# Nanobody variants against a PqqD family chaperone

The target was a PqqD family peptide modification chaperone from Bacteroidales.

Target sequence: MRLNSNLILRQVGGEYMIVNPFSETMDMAQVYSLNETAAWLWKQLENKEFTVDEAGALLCNEYEVNKDTARNDANELCRQWLETGLAIE

Starting nanobody, numbered sequentially along the chain: QVQLQESGGGLVQAGGSLRLSCAASGFTVSTANVGWYRQAPGKEREFVAAITSGGGKYYADSVKGRFTISRDNAKNTVYLQMNSLKPEDTAVYYCAASGGWLSPEGRYWGQGTQVTVSS

This is the structural model for those sequences.
């Protein structure tokens, strides 16, 4: 899968937001908010093709979280990103 | 309506411990990603720790090994156990929640609880 290249990550104060600057049918200011962990992962995966396993490995290595837990979190995160169009196959 | 209420802050000497609580209403903490953040005077709010709906626990480097995040689903409450406290841990501590890894309306924030660590 890949991140949707039409979307950008913006940081405004303490918030991380995914916005679509090109869509007139969506709010231009804010589409979705990410937590710090998801925002970090988004930055690692920009302009790359990736799998759930690769996303889980990035979380595990950066945050020293248990491998199985990181894989489960990556699976849920990627599922939500695909459902919302933040990622595409 | 979604509400988060922090408690357990106070004044403590360096090396001491505190346990912060984040009591949630209007949603179930076990289905949410809940995190702790802190803001010292004159600084930007910074990430401290998070617990995901899947039970993953994530810590900032500055607190690893000293702070532990946990969840009590029966009480609908998230805790931050803070051990070996240092003067640089002095800040207002906030909890924040989202229904998953995405939040269409942003994250829900509590009002904060003051932690002051004296030398």
């Amino acid at each position: 899968m890949r991140l949707n290249s039409n979307l950008i990550l913006r940081q405004v104060g303490g918030e991380y937001m995914i916005v679509n600057p090109f869509s007139e049918t969506m709010d231009m200011a804010q589409v979705y908010s990410l937590n710090e962990t998801a925002a970090w992962l988004w930055k690692q995966l920009e302009n790359k093709e990736f799998t759930v396993d690769e996303a889980g490995a990035l979380l595990c290595n950066e945050y020293e979280v248990n491998k199985d837990t990181a894989r489960n979190d990556a699976n849920e995160l990627c599922r939500q990103w695909l459902e919302t169009g933040l990622a595409i196959e | 309506q979604v509400q988060l209420q922090e408690s357990g802050g106070g004044l403590v000497q360096a090396g001491g411990s505190l346990r912060l609580s984040c009591a949630a209403s209007g949603f179930t903490v076990s289905t949410a990603n809940v995190g702790w953040y802190r803001q010292a005077p004159g600084k930007e709010r910074e990430f401290v720790a998070a617990i995901t709906s899947g039970g993953g626990k994530y810590y900032a480097d500055s607190v690893k090994g000293r702070f532990t995040i946990s969840r009590d689903n029966a009480k609908n409450t998230v805790y931050l156990q803070m051990n070996s406290l240092k003067p640089e841990d002095t800040a207002v501590y906030y909890c924040a929640a989202s229904g998953g890894w995405l939040s269409p309306e942003g994250r829900y924030w509590g009002q904060g609880t003051q932690v002051t660590v004296s030398s």

All structures and outcomes here were predicted by a computational model, and none was measured in an experiment.

1. T52S came out far ahead of the starting design in the prediction. In the binder's CDR2, Thr52 had both packed against and hydrogen-bonded to target Asp73, and serine kept only the hydrogen bond. The hydroxyl therefore seemed to be the useful part, while threonine's extra methyl group may have crowded the site. Although binder Tyr58 and Leu102 each lost some packing, this variant became the baseline.

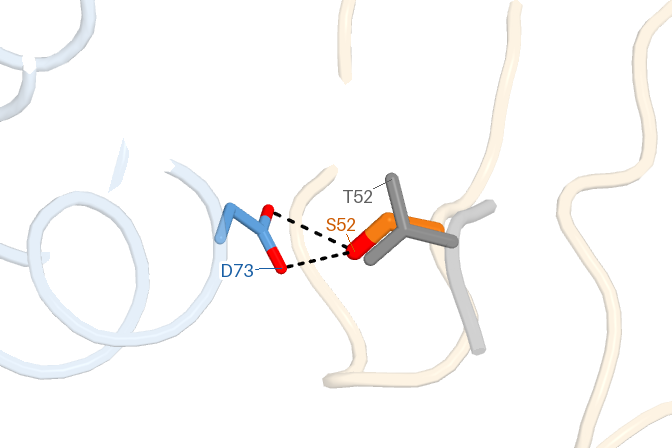
T52S beside target Asp73, with the old side chain in gray, the new one in orange and the target in blue. These views use one predicted model apiece and draw its polar contacts as dashes; some don't hold up in repeat predictions, and the text doesn't count them.

2. G54L+G100F was expected to be a much weaker binder than the baseline. Gly54 in CDR2 had grazed target Thr69 and Asp73, and Gly100 in CDR3 had grazed target Gln80. The variant could not be placed reliably on the target. Bulky side chains may have lacked room, but neither mutation could be blamed separately.

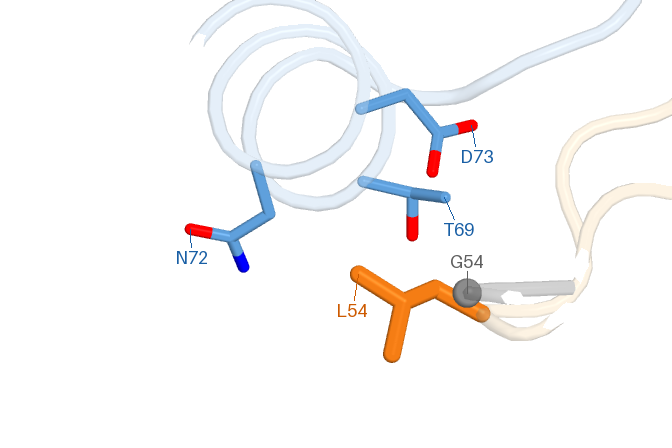
G54L with target Thr69, Asn72 and Asp73.

3. S103M was predicted to diminish binding and was dropped. Like the serine before it, this CDR3 methionine formed a backbone-to-backbone hydrogen bond with Ser33 in a target strand. It also added packing against target Ser33, Leu34 and Asn35. The contacts did not explain the setback, a reminder that more contact need not mean a better fit.

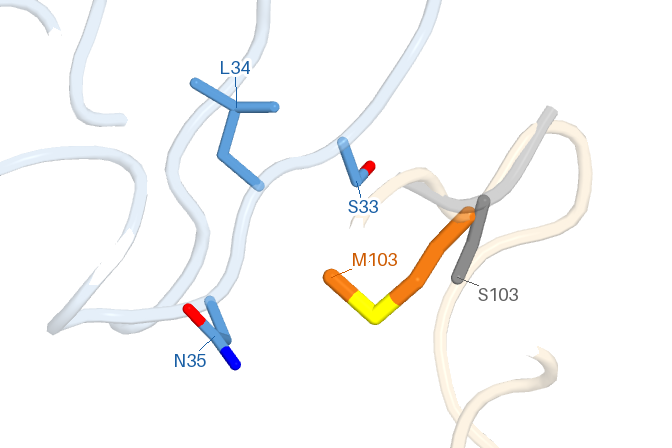
S103M with target Ser33, Leu34 and Asn35.

4. G55L+S103Q was predicted to boost binding, and both mutations entered the baseline. Leu55 in CDR2 only brushed target Thr69, as glycine had. Binder Gln103 preserved the main-chain bond to target Ser33, while binder Trp101 stopped packing against target Asn35. These contacts offered no clear reason for the gain, and neither mutation was tested alone.

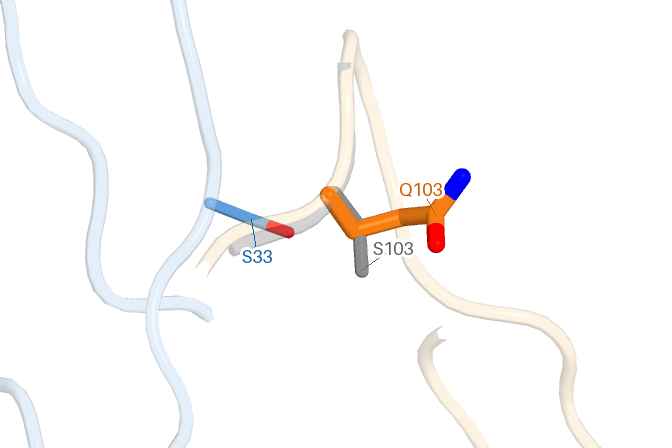
S103Q beside target Ser33.

5. G106T fell far behind the baseline in the prediction. Gly106 in CDR3 had lightly touched target Ser33, whereas threonine found no lasting contact. Packing also disappeared between binder Pro104 and target Tyr32, and between binder Trp109 and target Glu15. Losses on both sides of the mutation suggested that a branched side chain had disturbed the loop.

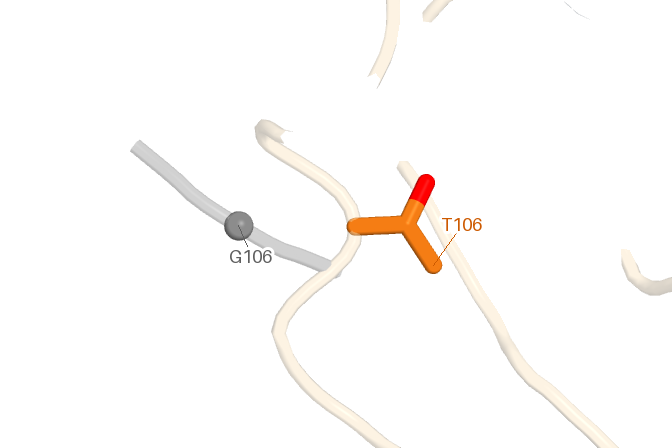
G106T, with the old binder laid onto the new pose and no target residue close enough to draw.

6. Y58M was predicted to diminish binding sharply. Tyr58 in CDR2 had rested against target Thr37, Tyr63 and Val65 and hydrogen-bonded to Asp73. With methionine, no dependable binding arrangement emerged. Methionine is hydrophobic but has neither a flat ring nor a hydroxyl, so it probably could not serve both the packing surface and the nearby carboxylate.

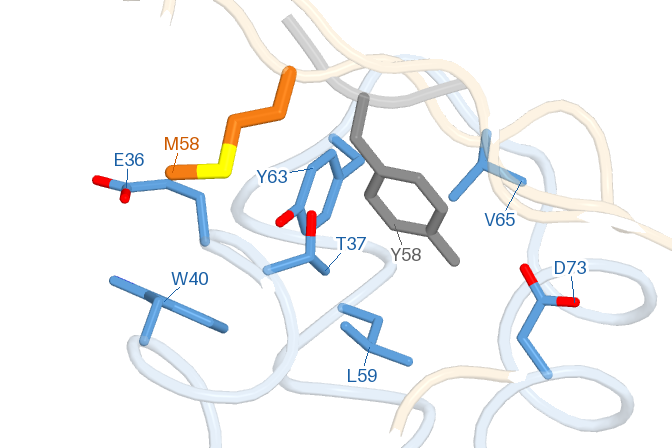
Y58M among target Glu36, Thr37, Trp40, Leu59, Tyr63, Val65 and Asp73.

7. Y59I+G106N was expected to be a far weaker binder. Position 59 in CDR2 stayed in marginal contact with target Tyr63. Binder Asn106 lost glycine's light touch on target Ser33, and binder Trp109 lost both its hydrogen bond and its packing with target Glu15. The resemblance to G106T pointed toward position 106, without clearing Y59I.

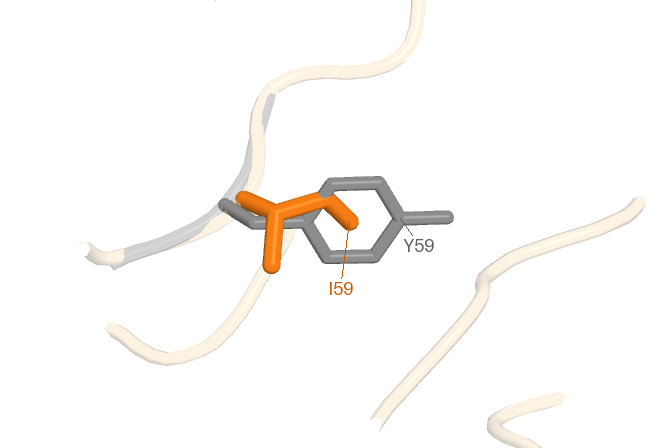
Y59I, with no target residue near enough to be shown.

8. S52F+W101L came out far behind in the prediction. In the baseline, Trp101 of CDR3 lay against the target's helical residues Thr37, Asp73, Glu76, Leu77 and Gln80, with a backbone hydrogen bond to Gln80. Leucine offered much less surface, while phenylalanine removed the binder's Ser52 hydroxyl that bonded to Asp73. The variant's placement was uncertain, and either change could have been responsible.

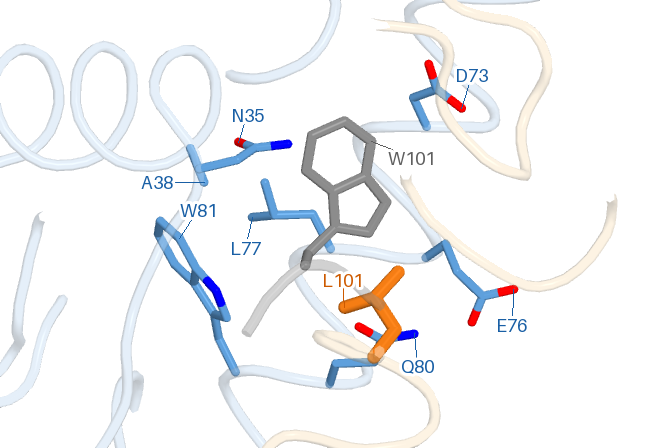
W101L laid onto the earlier design's pose, with target residues including Asp73, Glu76, Leu77 and Gln80.

9. S52K+G56Q was predicted to diminish binding greatly. Binder Ser52 had bonded to target Asp73, and Gly56 in CDR2 had skimmed target Val65, Thr69 and Asp73. No trustworthy complex was obtained. Lysine can pair with aspartate in principle, but two long side chains may have been too much where the loop approached the target.

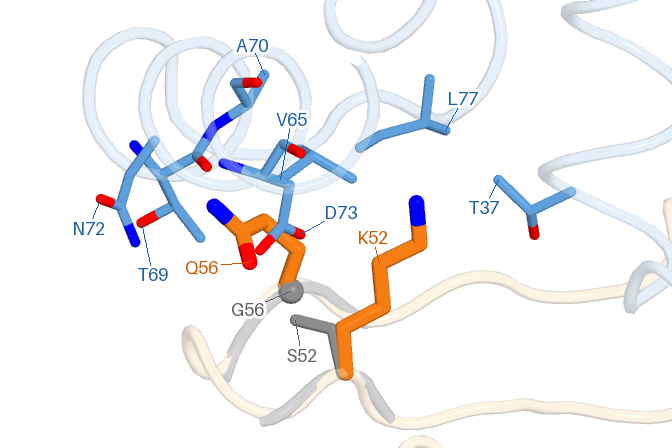
S52K+G56Q laid onto the earlier design's pose, near target residues including Val65, Thr69 and Asp73.

10. G100L+G106E ended far behind the baseline in the prediction. Binder Leu100 exchanged glycine's faint contact with target Gln80 for packing on Asp73 and a backbone hydrogen bond to Asn35, while binder Glu106 had no stable partner. The nanobody shifted, gaining backbone hydrogen bonds from CDR2 to target Thr69 and Glu64 but drawing its Trp101 away from target Glu76 and Gln80. The new contacts apparently did not make up for the disturbance to CDR3.

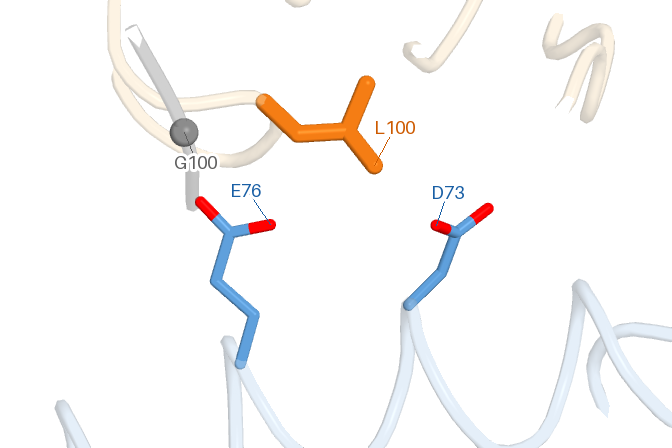
G100L with target Asp73 and Glu76, the old binder laid onto the new pose.

11. With N33Q+W101F, the nanobody was expected to be a much weaker binder. Its Asn33, in CDR1, had only just reached target Asn35, whereas its Trp101 had packed broadly on the target helices. The new contacts could not be modelled with confidence. Phenylalanine's smaller ring was a plausible cause, although the longer glutamine may also have contributed.

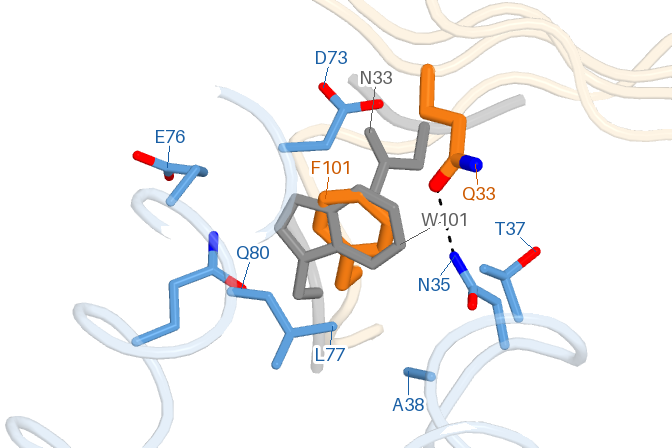
N33Q+W101F with target residues including Asn35, Thr37, Asp73, Leu77 and Gln80.

12. G106S was predicted to diminish binding by a large margin. Serine did not keep glycine's slight contact with target Ser33, and binder Trp109 again lost its packing on target Glu15, though binder Trp101 regained packing on target Asn35. That so small a side chain was costly suggested a need for glycine itself, which permits tight turns and backbone angles that other residues disfavor.

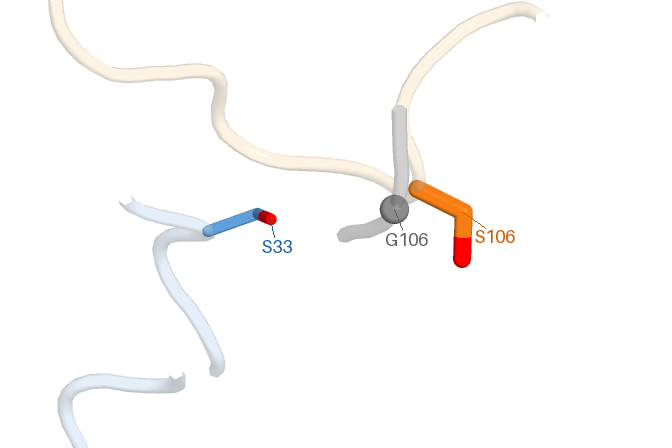
G106S beside target Ser33.

13. K57F+L102H trailed far behind in the prediction. Lys57 in CDR2 had been at the fringe of target Tyr63 and Val65, while Leu102 in CDR3 had nestled against target Tyr32, Gln80, Thr84 and Leu86. The variant had no well-defined position on the target. Polar histidine may have suited that partly hydrophobic patch poorly, but its effect was not separated from that of K57F.

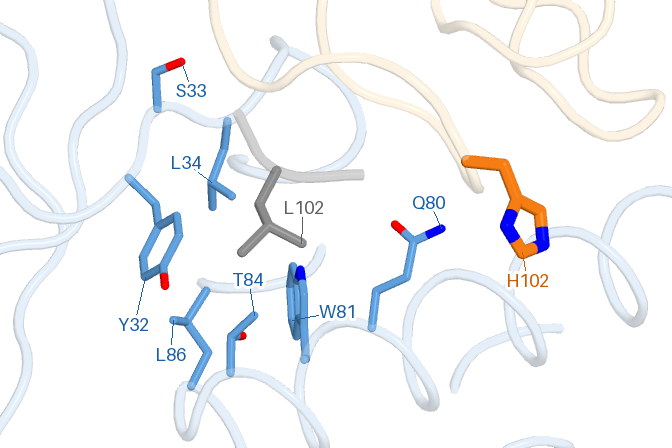
L102H laid onto the earlier design's pose, with target residues including Tyr32, Gln80, Thr84 and Leu86.

14. G100T was expected to give a far weaker binder. Threonine packed against target Gln80, which glycine had hardly reached. Binder Trp101 gained packing on target Asn35 and binder Arg107 bonded to the backbone of target Gly14, but binder Trp109 lost its packing on target Glu15. Together with the phenylalanine and leucine variants, this suggested that CDR3 sat best with no side chain at position 100.

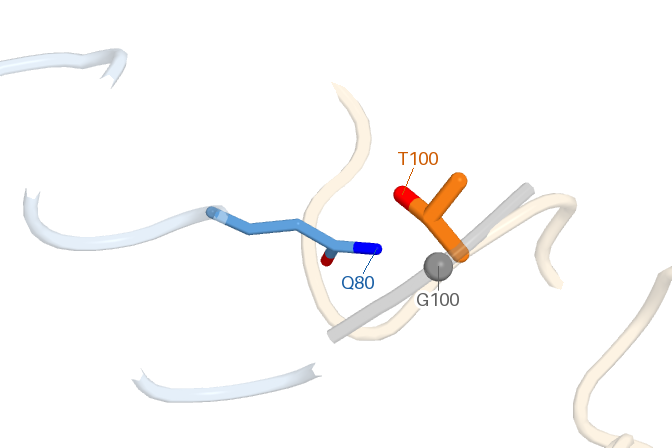
G100T beside target Gln80.

15. S52D+G56P came out far behind the baseline in the prediction. Aspartate replaced binder Ser52, a hydrogen-bond partner of target Asp73, with a like charge. Proline stiffened the binder's backbone where Gly56 had passed close to target Val65 and Thr69. Repulsion and loop strain were both plausible, but there was no reliable complex in which to examine them.

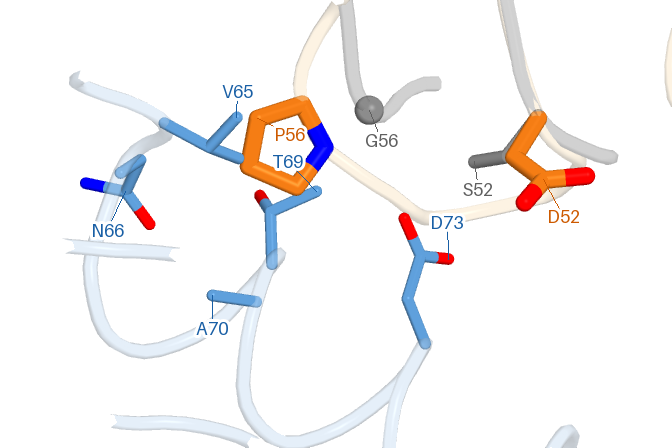
S52D+G56P laid onto the earlier design's pose, with target Val65, Asn66, Thr69, Ala70 and Asp73.

16. W101Y was predicted to diminish binding severely. Tryptophan had spanned the target surface from Thr37 to Leu77 and Gln80, and with tyrosine the nanobody found no convincing placement. This single mutation showed that an aromatic ring alone was not enough in the model. The broad, fused rings of tryptophan probably mattered, consistent with the leucine and phenylalanine variants.

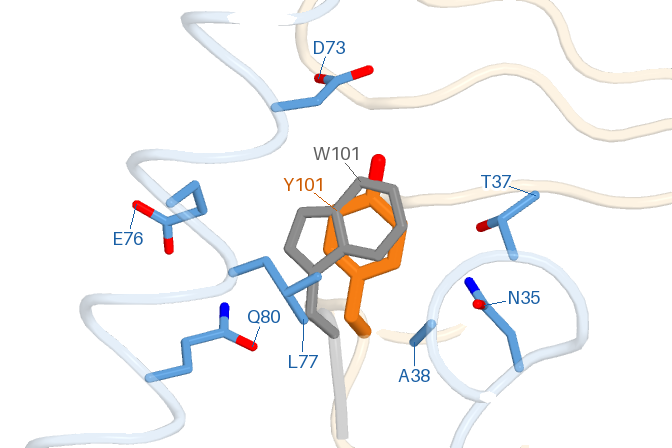
W101Y with target Asn35, Thr37, Ala38, Asp73, Glu76, Leu77 and Gln80.

17. L102V+E105N was expected to be a stronger binder and became the baseline. In CDR3, the shorter Val102 kept leucine's packing on target Tyr32, Gln80 and Leu86 but gave up Thr84. Binder Glu105 had only skirted target Met17, Val31, Tyr32 and Ser33, whereas Asn105 formed a main-chain hydrogen bond with the backbone of Val31. Longer backbone pairing may have helped, although neither mutation could be credited alone.

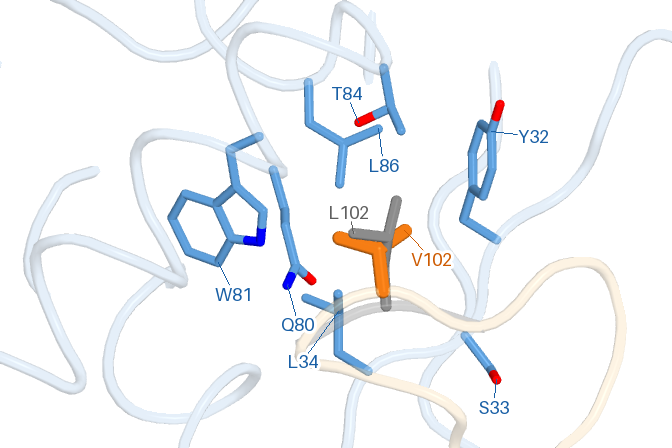
L102V with target residues including Tyr32, Gln80, Thr84 and Leu86.

The best design overall carried T52S+G55L+L102V+S103Q+E105N. It came out far ahead of the start in the prediction, with a confidently modelled interface.

Final sequence: QVQLQESGGGLVQAGGSLRLSCAASGFTVSTANVGWYRQAPGKEREFVAAISSGLGKYYADSVKGRFTISRDNAKNTVYLQMNSLKPEDTAVYYCAASGGWVQPNGRYWGQGTQVTVSS

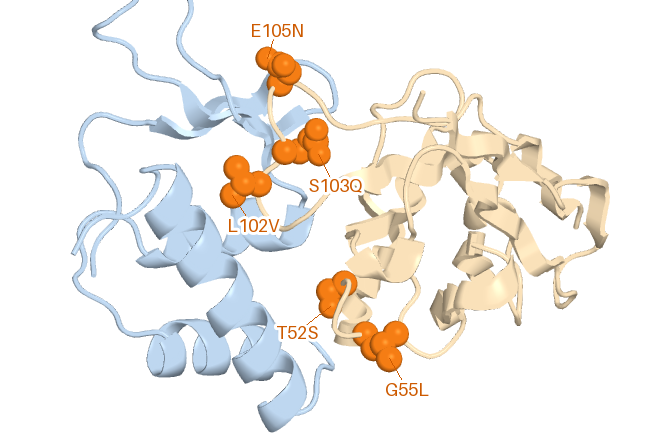
The whole final complex, with the target in pale blue, the binder in pale orange and the side chains that differ from the start as orange spheres.

Against this target, the predictions favored two CDR2 hydroxyls directed at target Asp73: one on a small serine at 52, the other on a tyrosine at 58 that also packed against target Thr37, Leu59, Tyr63 and Val65. In CDR3 they favored tryptophan at 101 across the target helices, and accepted an aliphatic valine or leucine at 102 beside target Tyr32 and Leu86. Binder positions 103 and 105 paired with the target backbone and carried neutral, polar side chains in the best design. Four binder residues that were never varied completed the interface: Phe47 on target Glu36, Pro104 on target Tyr32, and Arg107 and Trp109, which held target Glu15 through a salt bridge and a hydrogen bond, respectively.

The predictions argued against replacing binder Gly100 or Gly106, however little either touched the target, against shrinking Trp101, and against methionine at 58 or 103. Bulky or charged residues at 52, histidine at 102 and replacements for Gly54 or Gly56 also looked unfavorable, though that evidence came only from paired mutations.